# Reading a nanobody interface on RusA

The nanobody covers a surface of the crossover junction endodeoxyribonuclease RusA made up of an N-terminal strand, neighbouring strands and loops, and part of a helix. Its CDR3 loop pairs with the N-terminal strand, while CDR2 lies alongside on charged and aromatic side chains.

Target sequence: MSIITAVLELPWTKPPMSMNDRMHWAQKAKLTKRIRAEAGILACRNRLPTGLDHVTVALVYRPRDRRRRDTDNLMPVLKALCDGLVDHGLVTDDTPQWMTKHMPRLDEPHKGTGGAMWLEVTWEVPEAADERQRPAQPAPAATALDTKDHR

Starting nanobody: DVQLVESGGGLVHPGGSLRLSCAASGRTFSTYHMGWFRQAPGKDREFVAAILRDGINKYYADSVQGRFTISRDNDKNSVYLQMNSLKPEDTAVYYCAAEGGTVVILYPEFYDYWGRGTQVTVSS

Backbone model:
């Protein structure tokens, strides 16, 4: 059994919304749809697999400073991202049978940098793995052992 | 395009240390996620460590967590692997690899650029 992790860089330096936002409901719906679409686009463009039996998902936020932040406030972002992964077909649904959602994690700020956000997506494949569950790879340029491309 | 050259391999006794270096040339190094992989004789290439382009976010295989440290220096276009408390099972050819996308998958098939490798042998 092998564990595969994909790290999806998100285009935000801070959460695009939170549970505590006082935003009008229509604005929240629009933003939620945009977040969901972003995850689907990232998954599709990077050829993440489809039809996995189960995935584990963790949203990670590294803030720019050490001000107090509650990880519960990131749940709407995580939910929208997971819906986008389901839209891609990564798994059938976001219910616990198909997806384990970890509580969002806050990483330590790093001095001299802005904030960052990413999604960690993890799944298992059997040893001598079934190629149908492996992430896609670039066919023409990615020759791992071809010295001509590396030198 | 980026070209990668590993160095720092060698023979060491169990419990010893080595520091691997990977020098990059070509296009902008700072835009690549960097990784170290290894291949023991008769086995598939496996993930060892990765450092994202931000120089902060790092990942390690369970078998090396706490013993190996990955780092990068964008001014010198280099990535490093400090290997401490080496064991015979760490014996392998170690490869430096680069990936430029917004999704990095910690699996050998998803890195675009590779070095030729450097041999590490841990033997009594």
């Amino acid at each position: 059994m092998s564990i595969i992790t994909a790290v999806l860089e998100l285009p935000w330096t801070k959460p695009p919304m939170s549970m505590n936002d006082r935003m009008h409901w229509a604005q929240k719906a629009k933003l939620t749809k945009r977040i969901r679409a972003e995850a689907g686009i990232l998954a599709c463009r990077n050829r993440l697999p489809t039809g996995l039996d189960h995935v584990t998902v963790a949203l990670v936020y590294r803030p720019r400073d050490r001000r107090r932040r509650d990880t519960d406030n990131l749940m709407p972002v995580l939910k929208a991202l997971c819906d986008g992964l389901v839209d891609h077909g990564l798994v059938t649904d976001d219910t616990p049978q198909w997806m384990t959602k970890h509580m969002p994690r806050l990483d330590e700020p790093h001095k001299g940098t802005g904030g960052a956000m990413w999604l960690e997506v993890t799944w298992e494949v059997p040893e001598a793995a079934d190629e149908r569950q492996r992430p896609a790879q670039p066919a023409p340029a990615a020759t791992a052992l071809d010295t001509k491309d590396h030198r | 395009d980026v070209q990668l050259v590993e160095s720092g391999g060698g023979l060491v006794h169990p419990g010893g240390s080595l520091r691997l270096s990977c020098a990059a040339s070509g296009r902008t190094f700072s835009t690549y996620h960097m990784g170290w992989f290894r291949q023991a004789p008769g086995k598939d290439r496996e993930f060892v460590a990765a450092i994202l382009r931000d120089g902060i976010n790092k990942y390690y295989a369970d078998s090396v967590q706490g013993r190996f440290t990955i780092s990068r220096d964008n001014d010198k276009n280099s990535v490093y692997l400090q290997m401490n408390s080496l064991k015979p099972e760490d014996t392998a050819v170690y490869y430096c690899a680069a990936e430029g996308g917004t999704v990095v998958i910690l699996y050998p098939e998803f890195y675009d650029y590779w070095g030729r490798g450097t041999q590490v042998t841990v033997s009594s």

All structures and outcomes here are computed, not measured. Numbering runs sequentially along each chain, without an antibody scheme. Each candidate adds binder mutations to the parent sequence, the best design so far.

## His33Ala and Tyr107Asp

Problem: His33 in CDR1 grazes target Glu9, and Tyr107 in CDR3 rests on target Ile4. Identify the impact of His33Ala with Tyr107Asp on predicted binding strength.

Solution: Predicted strength decreases sharply, and the parent stays. No reliable complex emerges. Aspartate probably suits hydrophobic Ile4 poorly, though either mutation could be responsible.

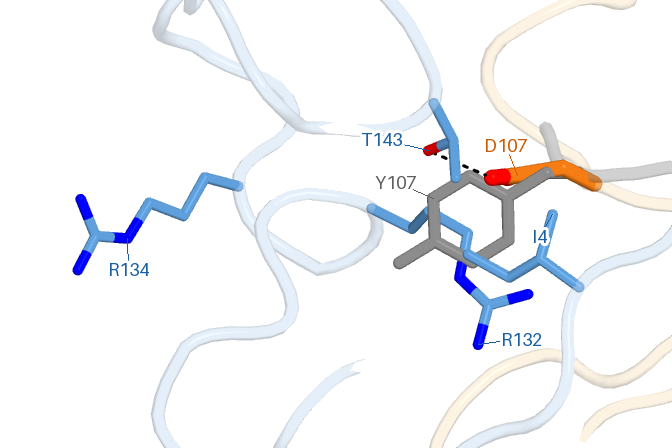
Tyr107Asp near target Ile4, with the old side chain gray, the new one orange and target residues blue. In every panel, a dashed line is a polar contact in that particular model; the description keeps to bonds found in a majority of the models.

## Gly101Lys

Problem: Gly101 in CDR3 lightly touches target Glu9. Does Gly101Lys retain less predicted affinity than the parent sequence?

Solution: Yes, far less, so it is discarded. The lysine lands near target Arg47, the binder moves, and its Val104 loses side-chain contact with target Val7. Charge repulsion is a plausible cause.

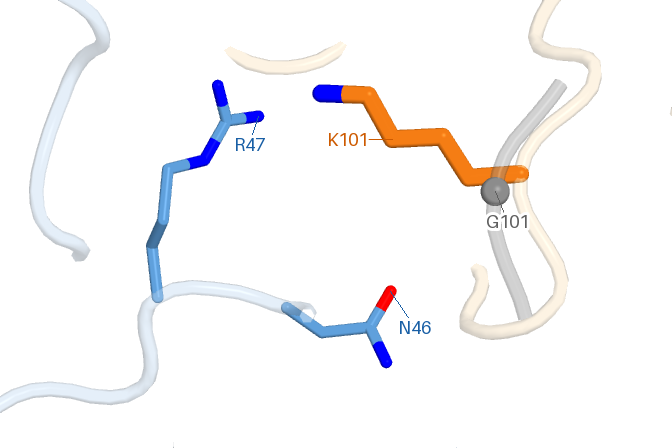
Gly101Lys with target Asn46 and Arg47.

## Asn57Phe and Val103Tyr

Problem: Asn57 in CDR2 lies against target Trp118, and Val103 in CDR3 against target Leu8 and Asn46. Assume Asn57Phe and Val103Tyr are introduced. Is binding predicted to drop?

Solution: Yes, steeply, and neither is kept. The binder cannot be placed with confidence. Either ring may crowd a site that suits a smaller residue.

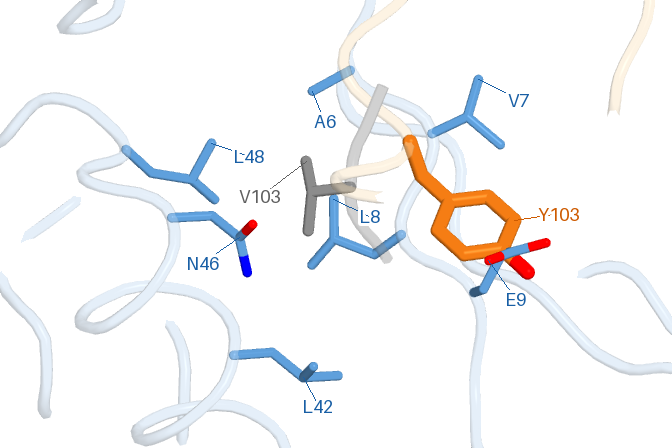
Val103Tyr laid onto the parent's pose, near target Leu8, Leu42 and Asn46.

## Val103Ile

Problem: Val103 nestles against target Leu8 and Asn46. How does Val103Ile affect the computed thermodynamic favourability of binding?

Solution: It goes far down, so valine stays. Isoleucine keeps both partners, but the binder shifts and its Ile56 leaves target Thr113. The site may be sensitive to size, although the contacts hardly explain so large a loss.

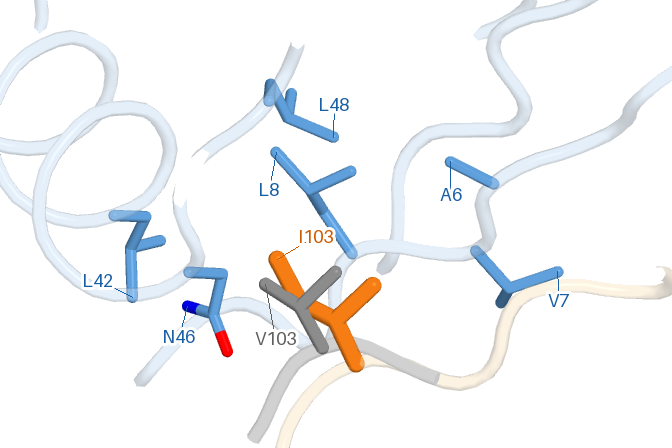
Val103Ile with target Leu8 and Asn46.

## Arg53Ile and Tyr59Gly

Problem: In CDR2, Arg53 forms a salt bridge with target Glu9. Tyr59 leans on target Val7 and Glu120 and hydrogen-bonds to target Trp118 and Glu120. Would you expect Arg53Ile with Tyr59Gly to destabilise the complex?

Solution: Yes, severe destabilisation is predicted, and the parent stands. No dependable binding arrangement appears. The pair removes a charge and a hydrogen-bonding ring, and their effects cannot be separated.

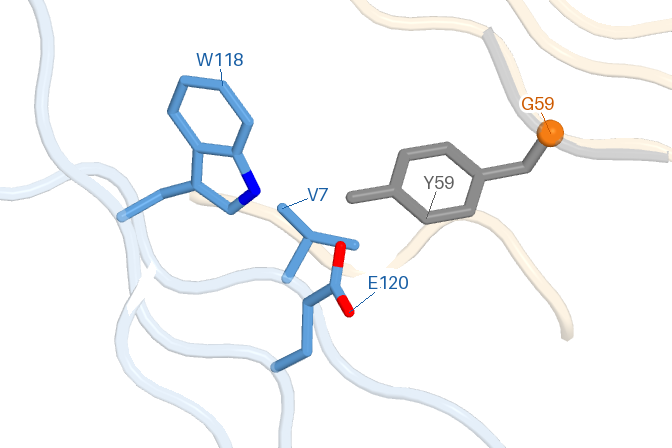
Tyr59Gly laid onto the parent's pose, with target Val7, Trp118 and Glu120.

## Ile56Val and Tyr59Leu

Problem: Ile56 in CDR2 contacts target Arg62, His110 and Thr113, while Tyr59 engages target Val7, Trp118 and Glu120. Identify the predicted impact of Ile56Val with Tyr59Leu.

Solution: Computed binding strength decreases greatly, and both are dropped. The binder's placement becomes uncertain. Leucine lacks tyrosine's hydroxyl and valine has less reach than isoleucine, so either might matter.

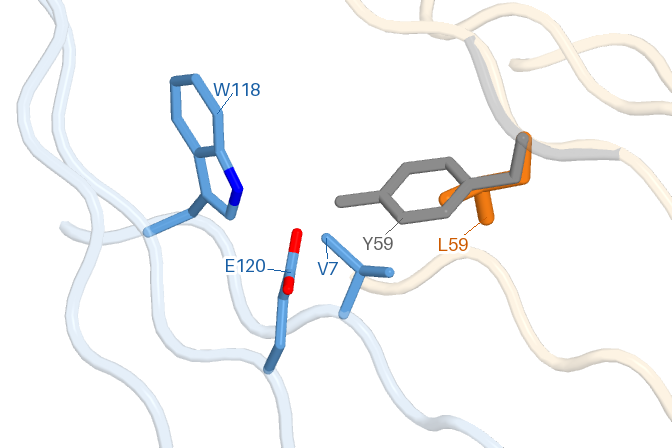
Tyr59Leu laid onto the parent's pose, with target Val7, Trp118 and Glu120.

## Ile56His

Problem: Ile56 sits among target Arg62, His110 and Thr113. Does Ile56His retain less predicted affinity than the parent sequence?

Solution: Yes, it retains less, and isoleucine stays. The binder repositions, with histidine contacting only target His110. A flat, polar ring probably fills this recess less well than a branched hydrocarbon.

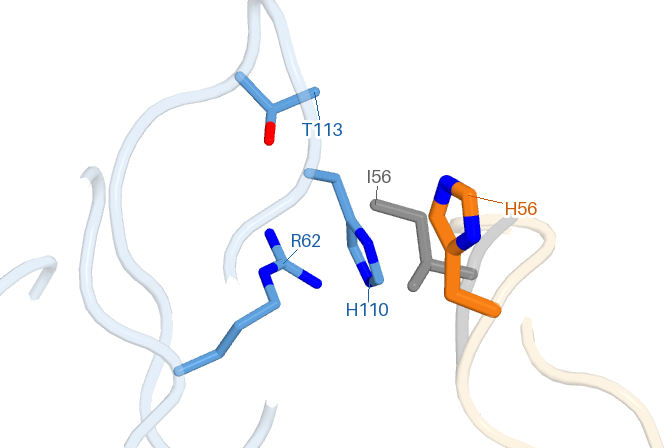
Ile56His with target Arg62, His110 and Thr113.

## Ile105Thr

Problem: Ile105 in CDR3 covers target Ala6. Assume Ile105Thr is introduced. Is binding predicted to drop?

Solution: Yes, heavily, so it is rejected. Threonine only brushes target Thr5. In the shifted complex, binder Tyr107 gains target Pro135, but binder Thr102 loses its backbone hydrogen bond to target Glu9, and binder Val104 stops packing against target Val7. A larger hydrophobic side chain likely steadies the paired strands.

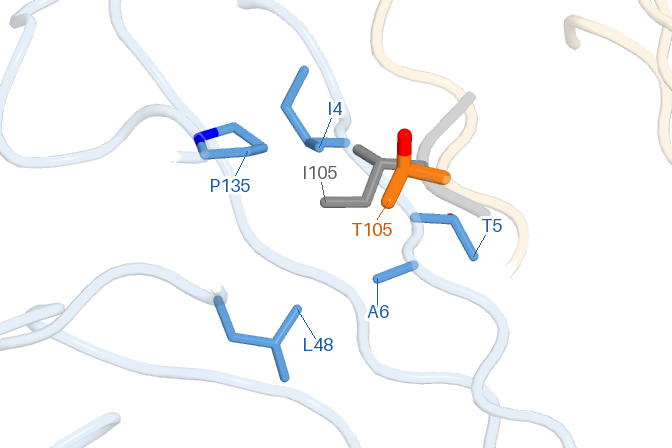
Ile105Thr with target Thr5, Ala6 and Leu48.

## Val103Met and Ile105Thr

Problem: Val103 meets target Leu8 and Asn46, and Ile105 meets target Ala6. How do Val103Met and Ile105Thr together affect the computed favourability of binding?

Solution: It goes down substantially, and the parent remains. The binder moves, and methionine reaches target Ala6, Leu8, Asn46 and Leu48, with a backbone hydrogen bond to Asn46. Threonine contacts target Ala6. Since Ile105Thr alone also fares badly, the extra contacts apparently cannot compensate.

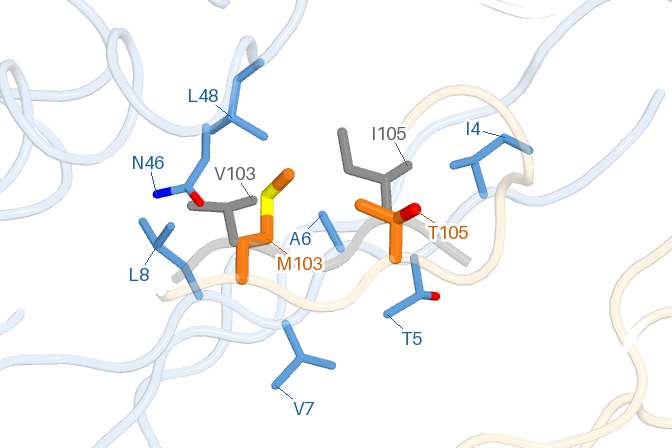
Val103Met and Ile105Thr with target Ala6, Leu8, Asn46 and Leu48.

## Leu106Phe

Problem: Leu106 in CDR3 rests on target Thr5, and their backbones share a hydrogen bond. Would you expect Leu106Phe to destabilise the complex?

Solution: No, stabilisation is predicted, and this becomes the parent sequence. Phenylalanine keeps both interactions and extends to target Val7, which binder Val104 stops packing against as the binder adjusts. The broad ring probably covers this strand face better.

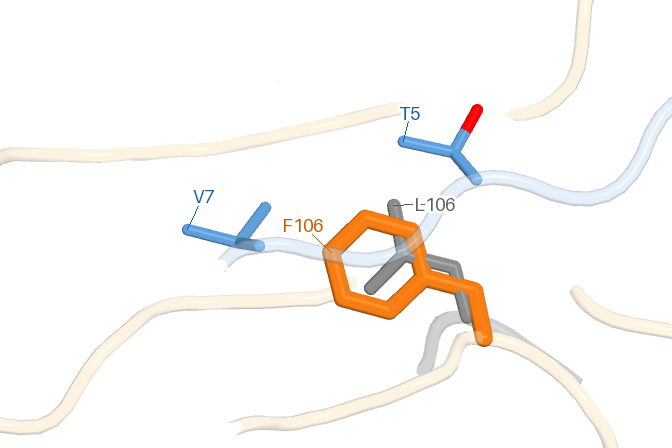
Leu106Phe with target Thr5 and Val7.

## Thr28Gly

Problem: Thr28 in CDR1 has no lasting target contact. Identify the impact of Thr28Gly on predicted binding strength.

Solution: Predicted strength is essentially unaffected, and the mutation is not kept. The binder shifts, but glycine also stays clear of the target, which likely explains the indifference.

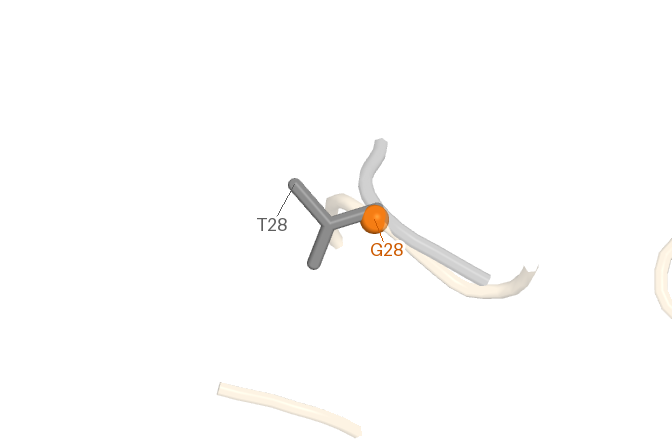
Thr28Gly, with no target residue close enough to draw.

## Thr102Arg

Problem: Thr102 in CDR3 pairs its backbone with target Glu9 and hydrogen-bonds to target Asn46. Does Thr102Arg retain less predicted affinity than the parent sequence?

Solution: No, it holds more and is carried forward. The binder resettles, keeping the backbone bond while trading the Asn46 bond for contact with target Leu42. Arginine's long hydrocarbon stem probably suits this helix surface, and nearby target Glu38 may welcome its charge.

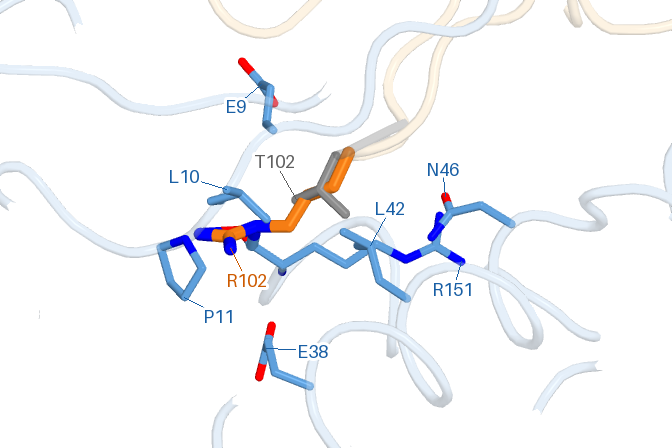
Thr102Arg with target Glu9, Glu38, Leu42 and Asn46.

## Arg53Ile and Arg102Pro

Problem: Arg53 lies against target Glu9 in a salt bridge. Arg102 bonds to that glutamate's backbone and touches target Leu42. Assume Arg53Ile and Arg102Pro are introduced. Is binding predicted to drop?

Solution: Yes, drastically, so both arginines stay. No convincing complex forms. Isoleucine cannot make a salt bridge, and proline lacks a backbone NH for strand pairing; either could account for the loss.

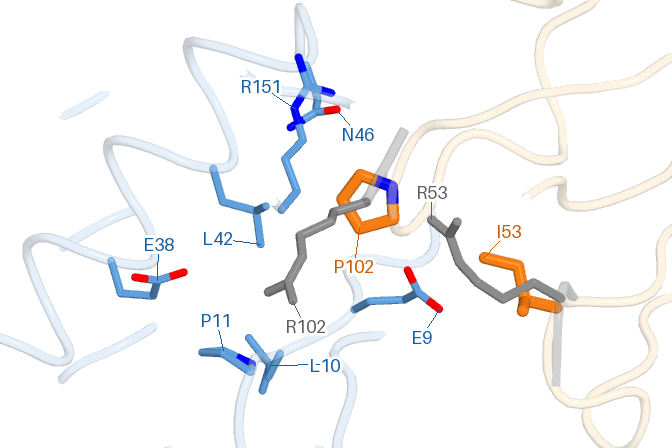
Arg53Ile and Arg102Pro laid onto the parent's pose, with target Glu9, Glu38 and Leu42.

## Glu99Lys and Phe110Tyr

Problem: In CDR3, Glu99 skims target Arg47, while Phe110 lies against target Arg47, Pro135 and Ala136. How do Glu99Lys and Phe110Tyr affect the computed favourability of binding?

Solution: It goes up, and both join the parent sequence. Lysine grazes target Asn46, and tyrosine lightly meets target Asn46, Arg47 and Pro49. Binder His33 and Val103 lose packing with target Glu9 and Leu48, respectively. These contacts do not explain the gain, and neither mutation can be credited alone.

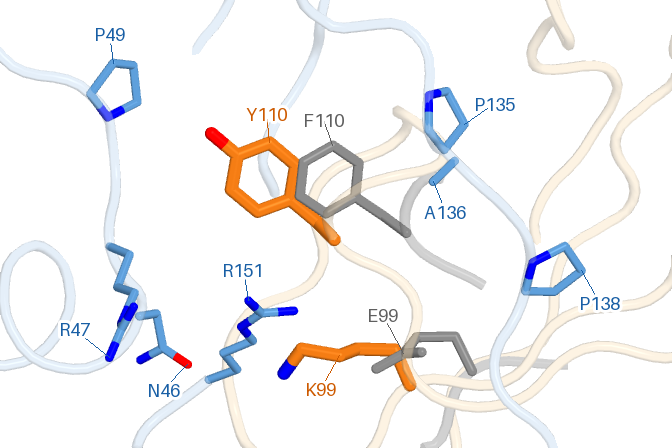
Glu99Lys and Phe110Tyr with target Asn46, Arg47, Pro49 and Pro135.

## Phe106Arg and Pro108Leu

Problem: Phe106 covers target Thr5 and Val7 and bonds to the Thr5 backbone. Pro108, also in CDR3, has no persistent target contact. Would you expect Phe106Arg with Pro108Leu to destabilise the complex?

Solution: Yes, strong destabilisation is predicted, and both are discarded. The binder finds no reliable position. Replacing the ring with a charge may spoil strand coverage, though leucine could also disturb the loop.

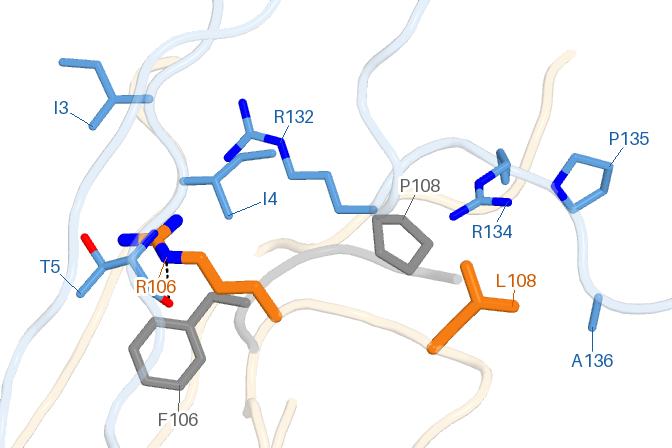
Phe106Arg and Pro108Leu near target Ile4, Thr5 and Pro135.

## Pro108Thr

Problem: Pro108 stays largely clear of the target. Identify the impact of Pro108Thr on predicted binding strength.

Solution: Predicted strength is about the same, so proline stays. The binder moves, and threonine forms no stable contact either. Proline thus seems dispensable, pointing tentatively to Phe106Arg in the preceding candidate.

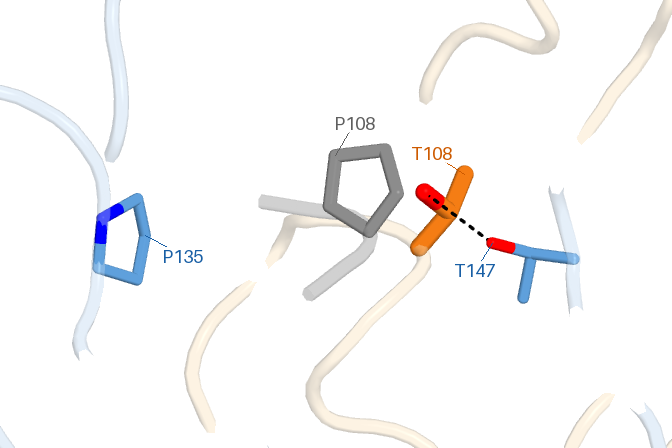
Pro108Thr with target Pro135 and Thr147.

## Asp54Leu

Problem: Asp54 in CDR2 forms a salt bridge with target Arg62. Does Asp54Leu retain less predicted affinity than the parent sequence?

Solution: Yes, much less, and aspartate stays. The binder relocates, leaving leucine without a lasting partner. The charge pair probably helps anchor CDR2.

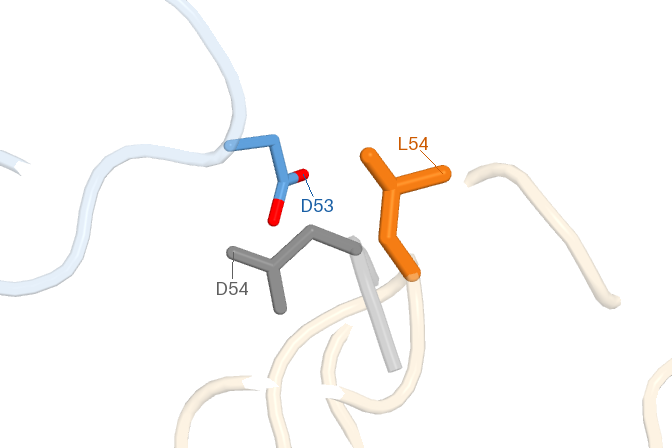
Asp54Leu with the old binder laid onto the new pose, near target Asp53.

## The resulting design

The best design combines Leu106Phe, Thr102Arg, Glu99Lys and Phe110Tyr. It is predicted to bind far better than the start, with a confidently modelled interface in which binder Arg102 also forms a salt bridge with target Glu38.

Final nanobody: DVQLVESGGGLVHPGGSLRLSCAASGRTFSTYHMGWFRQAPGKDREFVAAILRDGINKYYADSVQGRFTISRDNDKNSVYLQMNSLKPEDTAVYYCAAKGGRVVIFYPEYYDYWGRGTQVTVSS

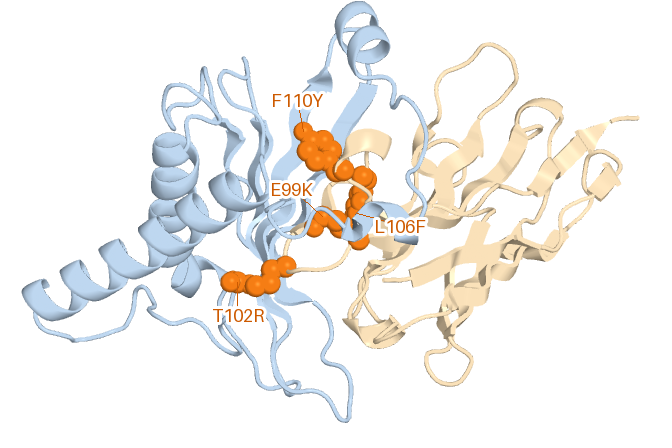
The final complex, with the target pale blue, the binder pale orange and mutated side chains as orange spheres.

## What this target wants

The predictions favour a CDR3 whose backbone at positions 102, 104 and 106 pairs with target Glu9, Val7 and Thr5. Along it, they prefer a long positive side chain at 102, compact valine at 103, hydrophobic isoleucine at 105 and an aromatic ring at 106. Lys99 and Tyr110 are favoured as a pair.

In CDR2, they favour Asp54 opposite target Arg62, with aliphatic Ile56 beside it. Binder Arg53, Asn57, Tyr59 and Tyr107 also look worth keeping, although they are changed only in combinations.

The predictions disfavour lysine at binder position 101, extra bulk at 103, polar replacements at 56 or 105, and loss of the negative charge at 54. Positions 28 and 108 appear more tolerant.